Scientist: The target is acyl-[acyl-carrier-protein] thioesterase from Akkermansia.

Target sequence: MKHLEAAGTFSTQASVRSYESGPDGLMKPETVLHWLQEIAEAHASTLGFGYDFVMSRGLAWVEVRLDMAIRRRPAWKETVELRTCTAQASPLQARRNLEVRDAEGNGIIEASCLWAVIDIRRRRPVPLNKYITQFPEVPCDEIVSAVRLDMKNLQPEIREWTAERRDMDFNRHINNAAYLVWALESLP

Starting minibinder sequence: GDTIRIRPRFHLPDGNIIDMLPTFLLDDDGNLLLRIDIRPTDPEGQPIDIVINIKLPKDDIPIR

Backbone model:
Amino acid sequence: MKHLEAAGTFSTQASVRSYESGPDGLMKPETVLHWLQEIAEAHASTLGFGYDFVMSRGLAWVEVRLDMAIRRRPAWKETVELRTCTAQASPLQARRNLEVRDAEGNGIIEASCLWAVIDIRRRRPVPLNKYITQFPEVPCDEIVSAVRLDMKNLQPEIREWTAERRDMDFNRHINNAAYLVWALESLP
Amino acid sequence: GDTIRIRPRFHLPDGNIIDMLPTFLLDDDGNLLLRIDIRPTDPEGQPIDIVINIKLPKDDIPIR
């Protein structure tokens, strides 16, 4: 796996594995979330504020917002380029963008997400500037806007599940990809 | 017409509960717009809401 880093951006290549493909032979949408989490950790580690940095201080990264546009899903065995950047977005939140490009350089998936740092014992967000002063000074503006959905005042049927260990990442939180899988399984 | 949505509720191993509310629609171009609101219940702290928004093209909606 090859990494390219220039002025606060980070890139790598990934190929769609068989386990990441659905019955249509195309990448499952939740695979993008797994890729985003992995490239985010890799990039944050090179910048000095990855998993080990925050966990040693009793802190954890939590993704609190994801906006993603899929123009097409790559096929099983297709190799794509993942590109990411990060910047502080507010006192409490960092932005991270992800772009997936095909072999011709066309953007096929774009995402913008917001991450917060949580004090694990207090279960509360902390100001980023208290712990992290090394954000790159390159632009990382939002590339995907929130879609406005008019939430209807419906009484949904409540169903209960128990989270399983396979749904948790190495940080022992429910992985956001699991939320997407569960939502897709809820579609009519 | 109206859609009855299932609101999943997940029991975590630490005893906490997560409410999830998926909402979807098709826009004027036929793209699927999916919004997922996730609200952990945390009676002793400030809960941190999680929002996931995904736009999928009309010809690329995944089949389960």

Colleague: All structures and binding effects here are computed, not measured.

Scientist: The first mutant changes binder Pro8 to Leu and Asp42 to Asn. The original residues touch target Trp161 and Arg123, respectively. Is it a worse binder than the start?

Colleague: No, it is predicted to bind better and becomes the incumbent. Leu8 still meets Trp161, while Asn42 has no steady partner. Leucine may suit the binder's first strand better than proline, but neither edit is tested alone.

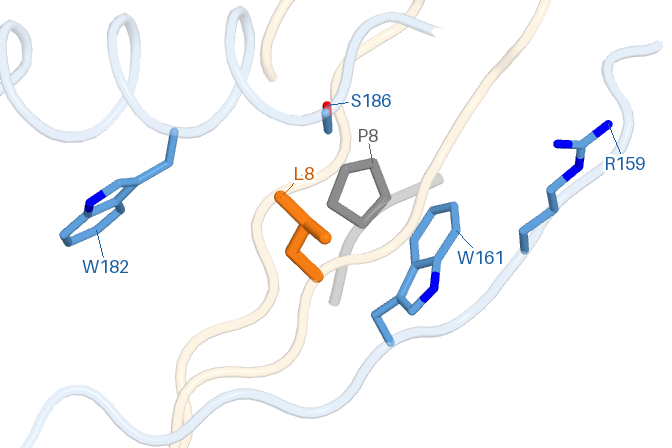
Pro8 to Leu, with the old side chain gray, the new one orange, and target Arg159, Trp161, Trp182 and Ser186 blue. These views use one predicted model apiece and draw its polar contacts as dashes; a bond that most other predictions lack is treated as absent in the text.

Scientist: In the binder's fourth strand, Ile50 touches target Val64, and Ile54 touches target Met68 and Leu180. Does changing both to Val improve or worsen binding?

Colleague: Neither; the prediction looks neutral, so the incumbent stays. Val50 keeps Val64, and Val54 keeps Met68 but loses Leu180. Slight trimming seems tolerable here.

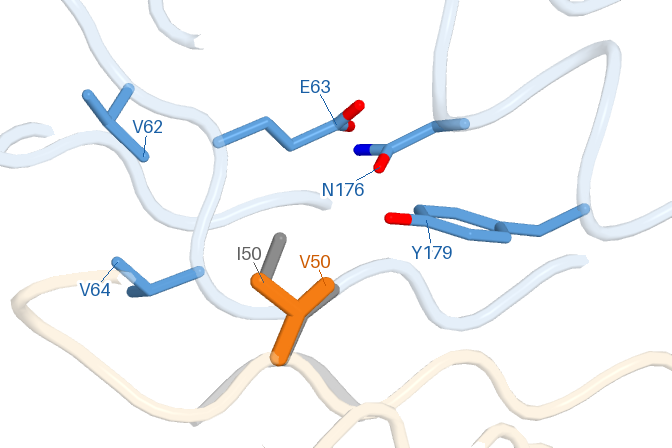
Ile50 to Val, near target Val62, Val64 and Tyr179.

Scientist: Binder Arg35, in the third strand, lies against target Leu149 and Met151. Does Arg35 to Asp weaken or strengthen the association?

Colleague: It weakens the modelled association and is dropped. Asp35 keeps both neighbours, so those contacts don't explain it. Binder Asn53 loses its hydrogen bond to target Asp67, which may contribute.

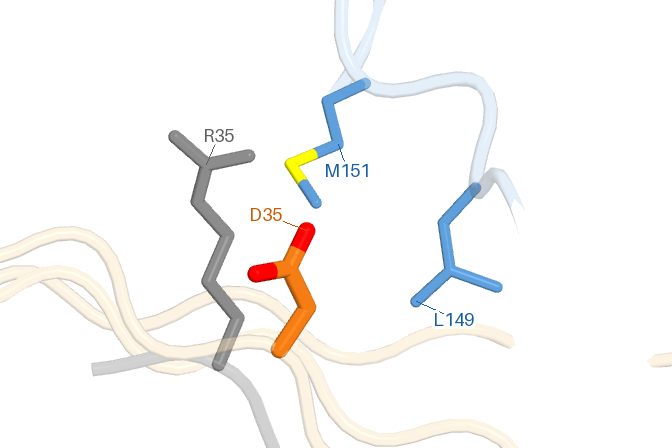
Arg35 to Asp, beside target Leu149 and Met151.

Scientist: Binder Gly45 has no steady contact, while Val51 makes backbone hydrogen bonds with target Val64 and Leu66. Would Gly45 to Asp plus Val51 to Phe bind weaker or stronger?

Colleague: Weaker, the prediction says, so neither is kept. Phe51 preserves the backbone bonds, and Asp45 only grazes target Arg123. The contacts give no clear cause, and either edit could be responsible.

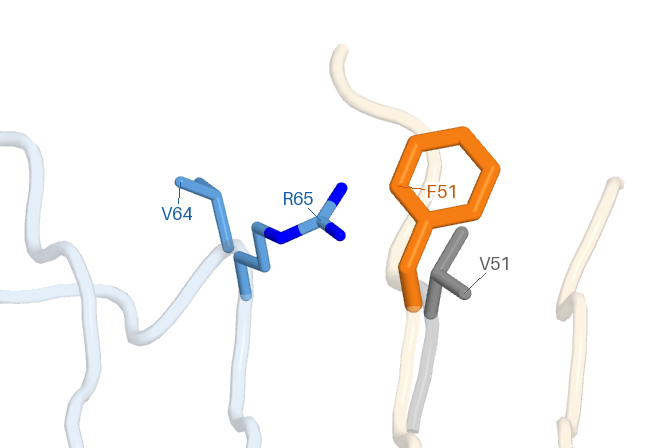
Val51 to Phe, beside target Val64 and Arg65.

Scientist: Binder Arg7 forms backbone hydrogen bonds with target Arg159 and Trp161, and a salt bridge with Glu160. Is the binder worse after Arg7 to Leu?

Colleague: No, predicted binding is about the same, and Arg7 stays. Leu7 keeps the backbone link to Arg159 and touches target Ile158. The salt bridge appears dispensable, or the new packing offsets its loss.

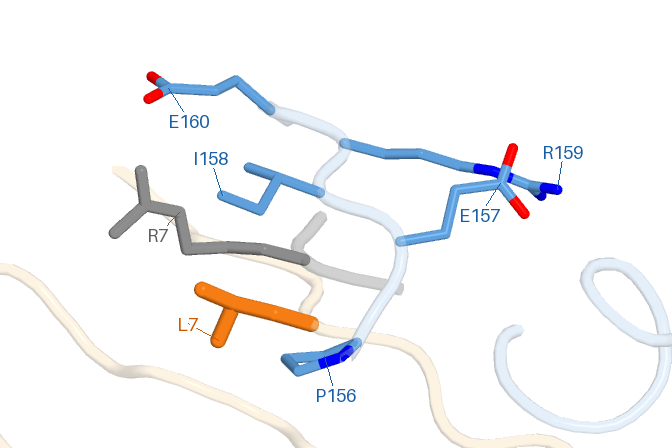
Arg7 to Leu, near target Ile158, Arg159 and Glu160.

Scientist: Binder Ile52, in the fourth strand, nestles against target Leu66 and Asn176. Does Ile52 to Lys improve or worsen binding?

Colleague: It greatly worsens predicted binding and is rejected. No reliable bound arrangement emerges, so there are no new contacts to read. Burying a charge among largely nonpolar neighbours is probably too costly.

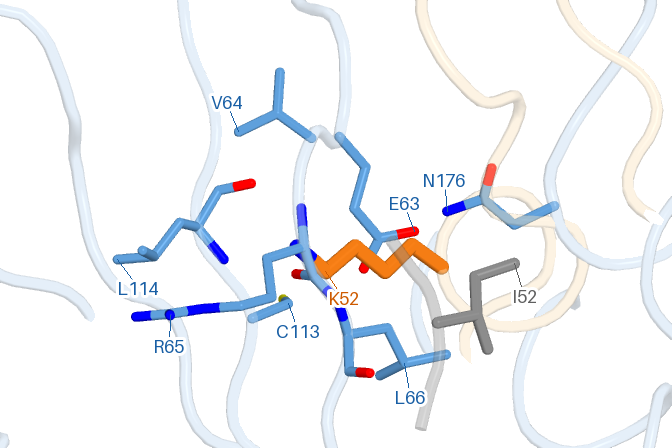
Ile52 to Lys, laid onto the incumbent's pose near target Val64, Leu66 and Asn176.

Scientist: Binder Pro40, in the third strand, makes no lasting target contact. Does Pro40 to Ile weaken or strengthen the association?

Colleague: It strengthens the computed association, giving a new incumbent. The Ile40 backbone hydrogen-bonds to target Arg123, which binder Asn42 now touches too. Removing proline's ring may let the strand settle closer to that target loop.

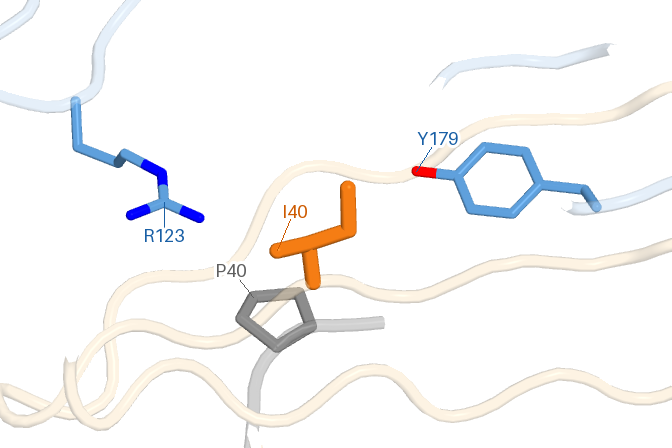
Pro40 to Ile, with target Arg123 and Tyr179.

Scientist: Nearby, binder Ile38 rests on target Tyr179. Would the Ile38 to Tyr mutant bind weaker or stronger?

Colleague: It is expected to be weaker, so Ile38 remains. Tyr38 still touches Tyr179 and adds a hydrogen bond to target Asn176, but binder Ile52 loses contact with Tyr179. The larger ring may disturb packing that is worth more than the added bond.

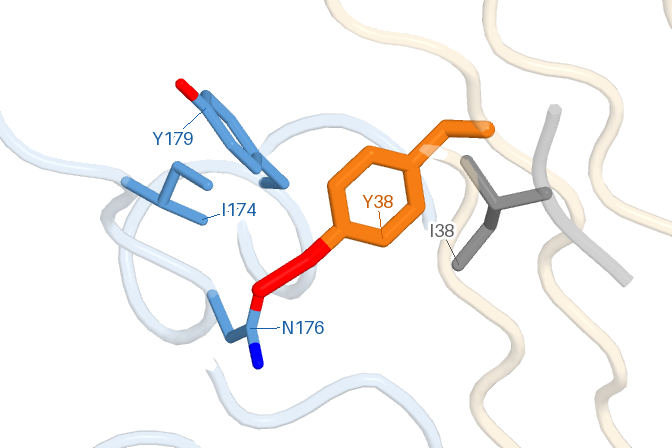
Ile38 to Tyr, among target Ile174, Asn176 and Tyr179.

Scientist: On the same strand, binder Leu34 only brushes target Leu180 and Leu184. Is the binder worse after Leu34 to Phe?

Colleague: Yes, it is predicted to bind worse, and Leu34 stays. Phe34 presses against Leu180, Ala183 and Leu184 on the target helix, but binder Arg5 loses its backbone bond to target Glu157, and binder Ile6 leaves target Ser186. Extra bulk here may displace the first strand.

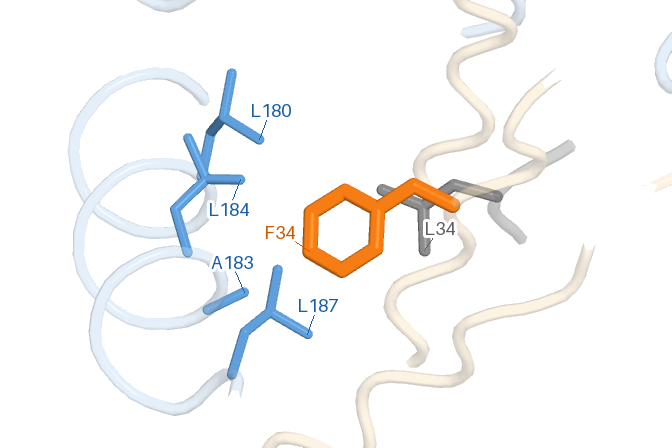
Leu34 to Phe, beside target Leu180, Ala183, Leu184 and Leu187.

Scientist: Binder Ile52 contacts target Leu66, Asn176 and Tyr179, while Ile54 meets target Met68 and Leu180. Does Ile52 to Leu with Ile54 to Val improve or worsen binding?

Colleague: Neither, as modelled, so the incumbent stands. Leu52 keeps the same partners, and Val54 again loses Leu180. Set beside the lysine result, this suggests position 52 needs hydrophobic character more than an exact shape.

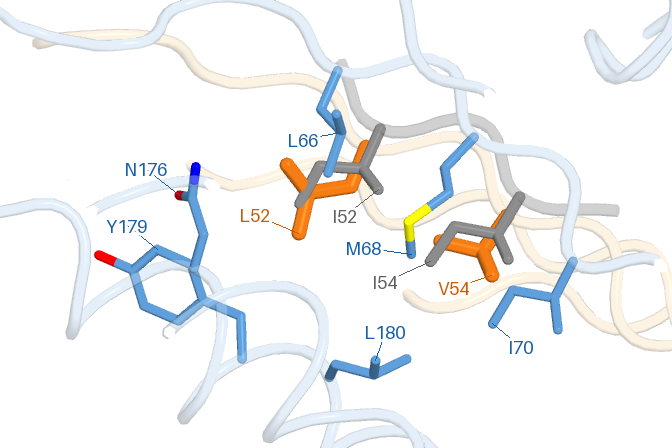
Ile52 to Leu and Ile54 to Val, near target Leu66, Met68, Tyr179 and Leu180.

Scientist: In the binder's tail loop, Pro57 touches target Ile70 and Arg71, and Asp60 lies against target Arg123's distant counterpart in another loop, Arg73, bonding to it through the backbone. Does Pro57 to Asp with Asp60 to His weaken or strengthen the association?

Colleague: It strengthens it in the prediction, and both edits are carried forward. Asp57 keeps Arg71 and pairs its backbone with Ile70. His60 touches target Arg72 and adds a hydrogen bond to the Arg73 backbone. Replacing proline supplies a backbone NH that may extend the strand pairing, though the credit cannot be divided.

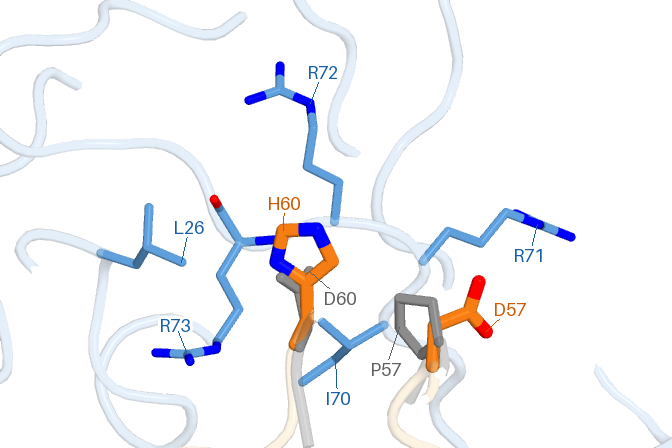
Pro57 to Asp and Asp60 to His, along target Ile70, Arg71, Arg72 and Arg73.

Scientist: Binder Ile4, in the first strand, just skims target Pro156 and Glu157. Would Ile4 to Ala bind weaker or stronger?

Colleague: Probably neither; predicted binding is roughly equal, and Ile4 stays. Ala4 has no steady contact, and binder Thr3 lets go of those same target residues. This end of the strand seems to contribute little.

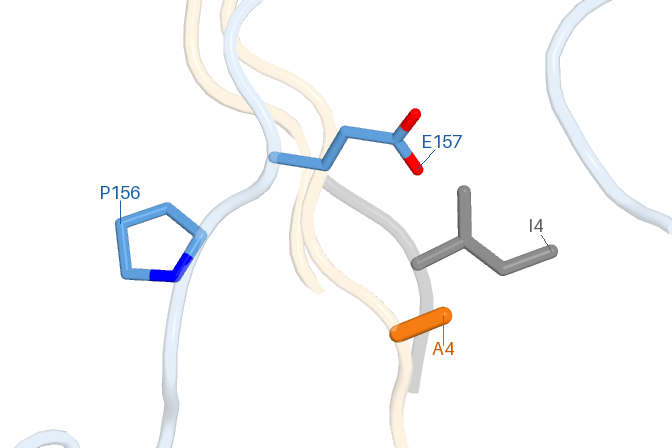
Ile4 to Ala, near target Pro156 and Glu157.

Scientist: Binder Val51 pairs through its backbone with target Val64 and Leu66. Is the binder worse after Val51 to Ile?

Colleague: No, computed binding is about the same, so Val51 remains. Ile51 keeps the pairing, plausibly because both beta-branched residues suit a strand. Phenylalanine kept it too in a mutant that fared worse, so pairing alone guarantees little.

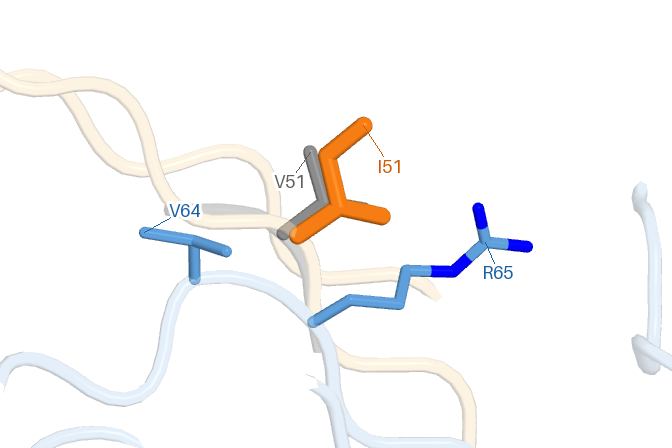
Val51 to Ile, beside target Val64 and Arg65.

Scientist: Binder Asp57 shares a backbone bond with target Ile70 and touches Arg71. Does Asp57 to Asn improve or worsen binding?

Colleague: Neither; it is predicted to be neutral, and Asp57 stays. Asn57 makes the same contacts, suggesting that the backbone matters more here than the negative charge.

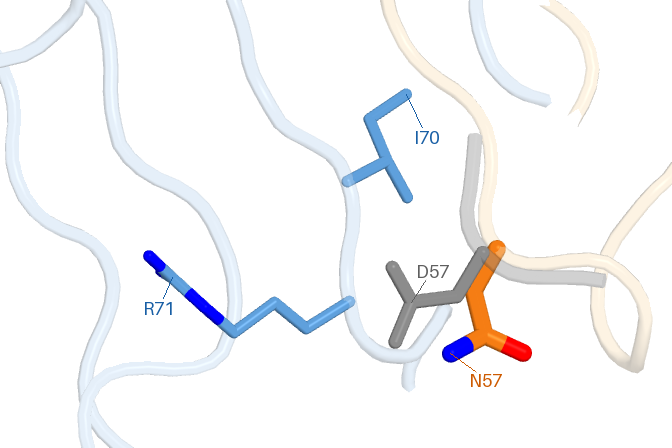
Asp57 to Asn, with target Ile70 and Arg71.

Scientist: Binder Ile4 lightly touches target Pro156 and Glu157, and Pro22, in the second strand, sits on target Ala183. Does Ile4 to Met plus Pro22 to Glu weaken or strengthen the association?

Colleague: It does neither in the prediction, leaving the incumbent unchanged. Met4 reaches target Arg159 and Pro188, while Glu22 keeps Ala183 and hydrogen-bonds to target Ser186. Losses elsewhere, including binder Thr3's backbone bond to Glu157, may cancel those gains.

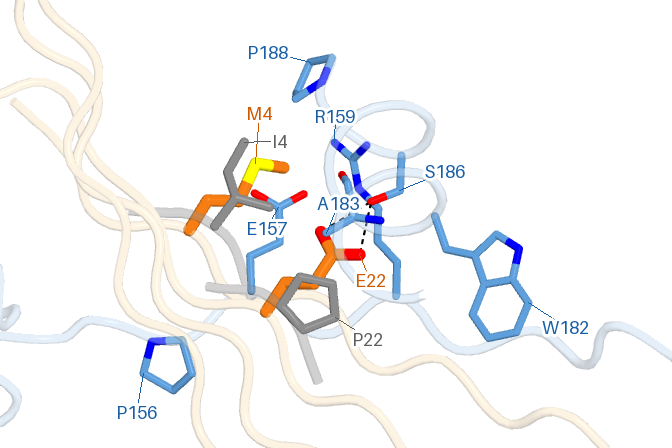
Ile4 to Met and Pro22 to Glu, near target Arg159, Ala183, Ser186 and Pro188.

Scientist: Binder Leu56 ends the fourth strand against target Pro29 and Ile70. Would Leu56 to Phe bind weaker or stronger?

Colleague: Stronger, by the prediction, and it becomes the incumbent. Phe56 keeps both partners, and binder Ile54 now also reaches Ile70. The ring probably fills this nonpolar patch more fully.

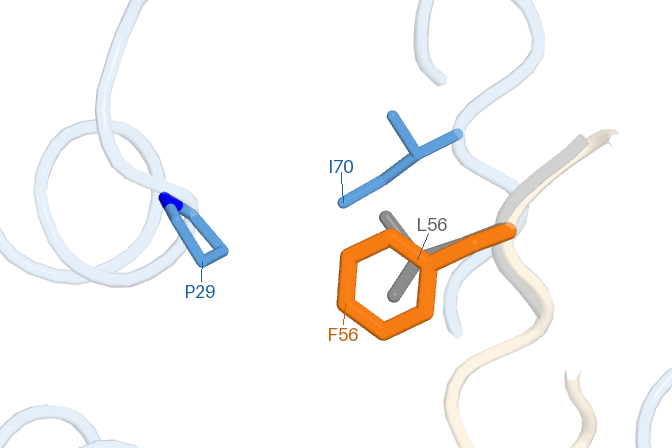
Leu56 to Phe, beside target Pro29 and Ile70.

Scientist: Which design ranks best overall?

Colleague: The one combining Pro8 to Leu, Pro40 to Ile, Asp42 to Asn, Leu56 to Phe, Pro57 to Asp and Asp60 to His. It is predicted to bind far better than the start, with a confidently modelled interface.

Final sequence: GDTIRIRLRFHLPDGNIIDMLPTFLLDDDGNLLLRIDIRITNPEGQPIDIVINIKFDKDHIPIR

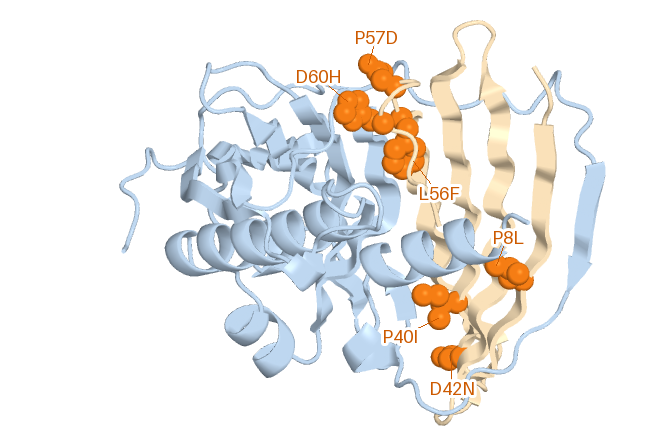
The final complex, with the target pale blue, the binder pale orange and side chains that differ from the start as orange spheres.

Scientist: What does this target want from a binder?

Colleague: The predictions favor backbone pairing along two target stretches: binder positions 3 to 9 with target Glu157 to Ala163, and binder positions 51 to 57 with target Val64 to Ile70. Replacing proline accompanies gains at binder positions 8, 40 and 57, though only 40 is isolated, and the mutant replacing Pro22 is neutral.

They also favor fitted hydrophobic side chains on the binder: Leu34 and Ile38 facing the target helix, Ile or Leu at 52, Ile or Val at 50 and 54, and Phe56 against target Pro29 and Ile70. Charge looks optional at binder positions 7 and 57. They disfavor Lys at 52, Asp at 35, Phe at 34, Tyr at 38, and Asp45 combined with Phe51, even where such edits add contacts.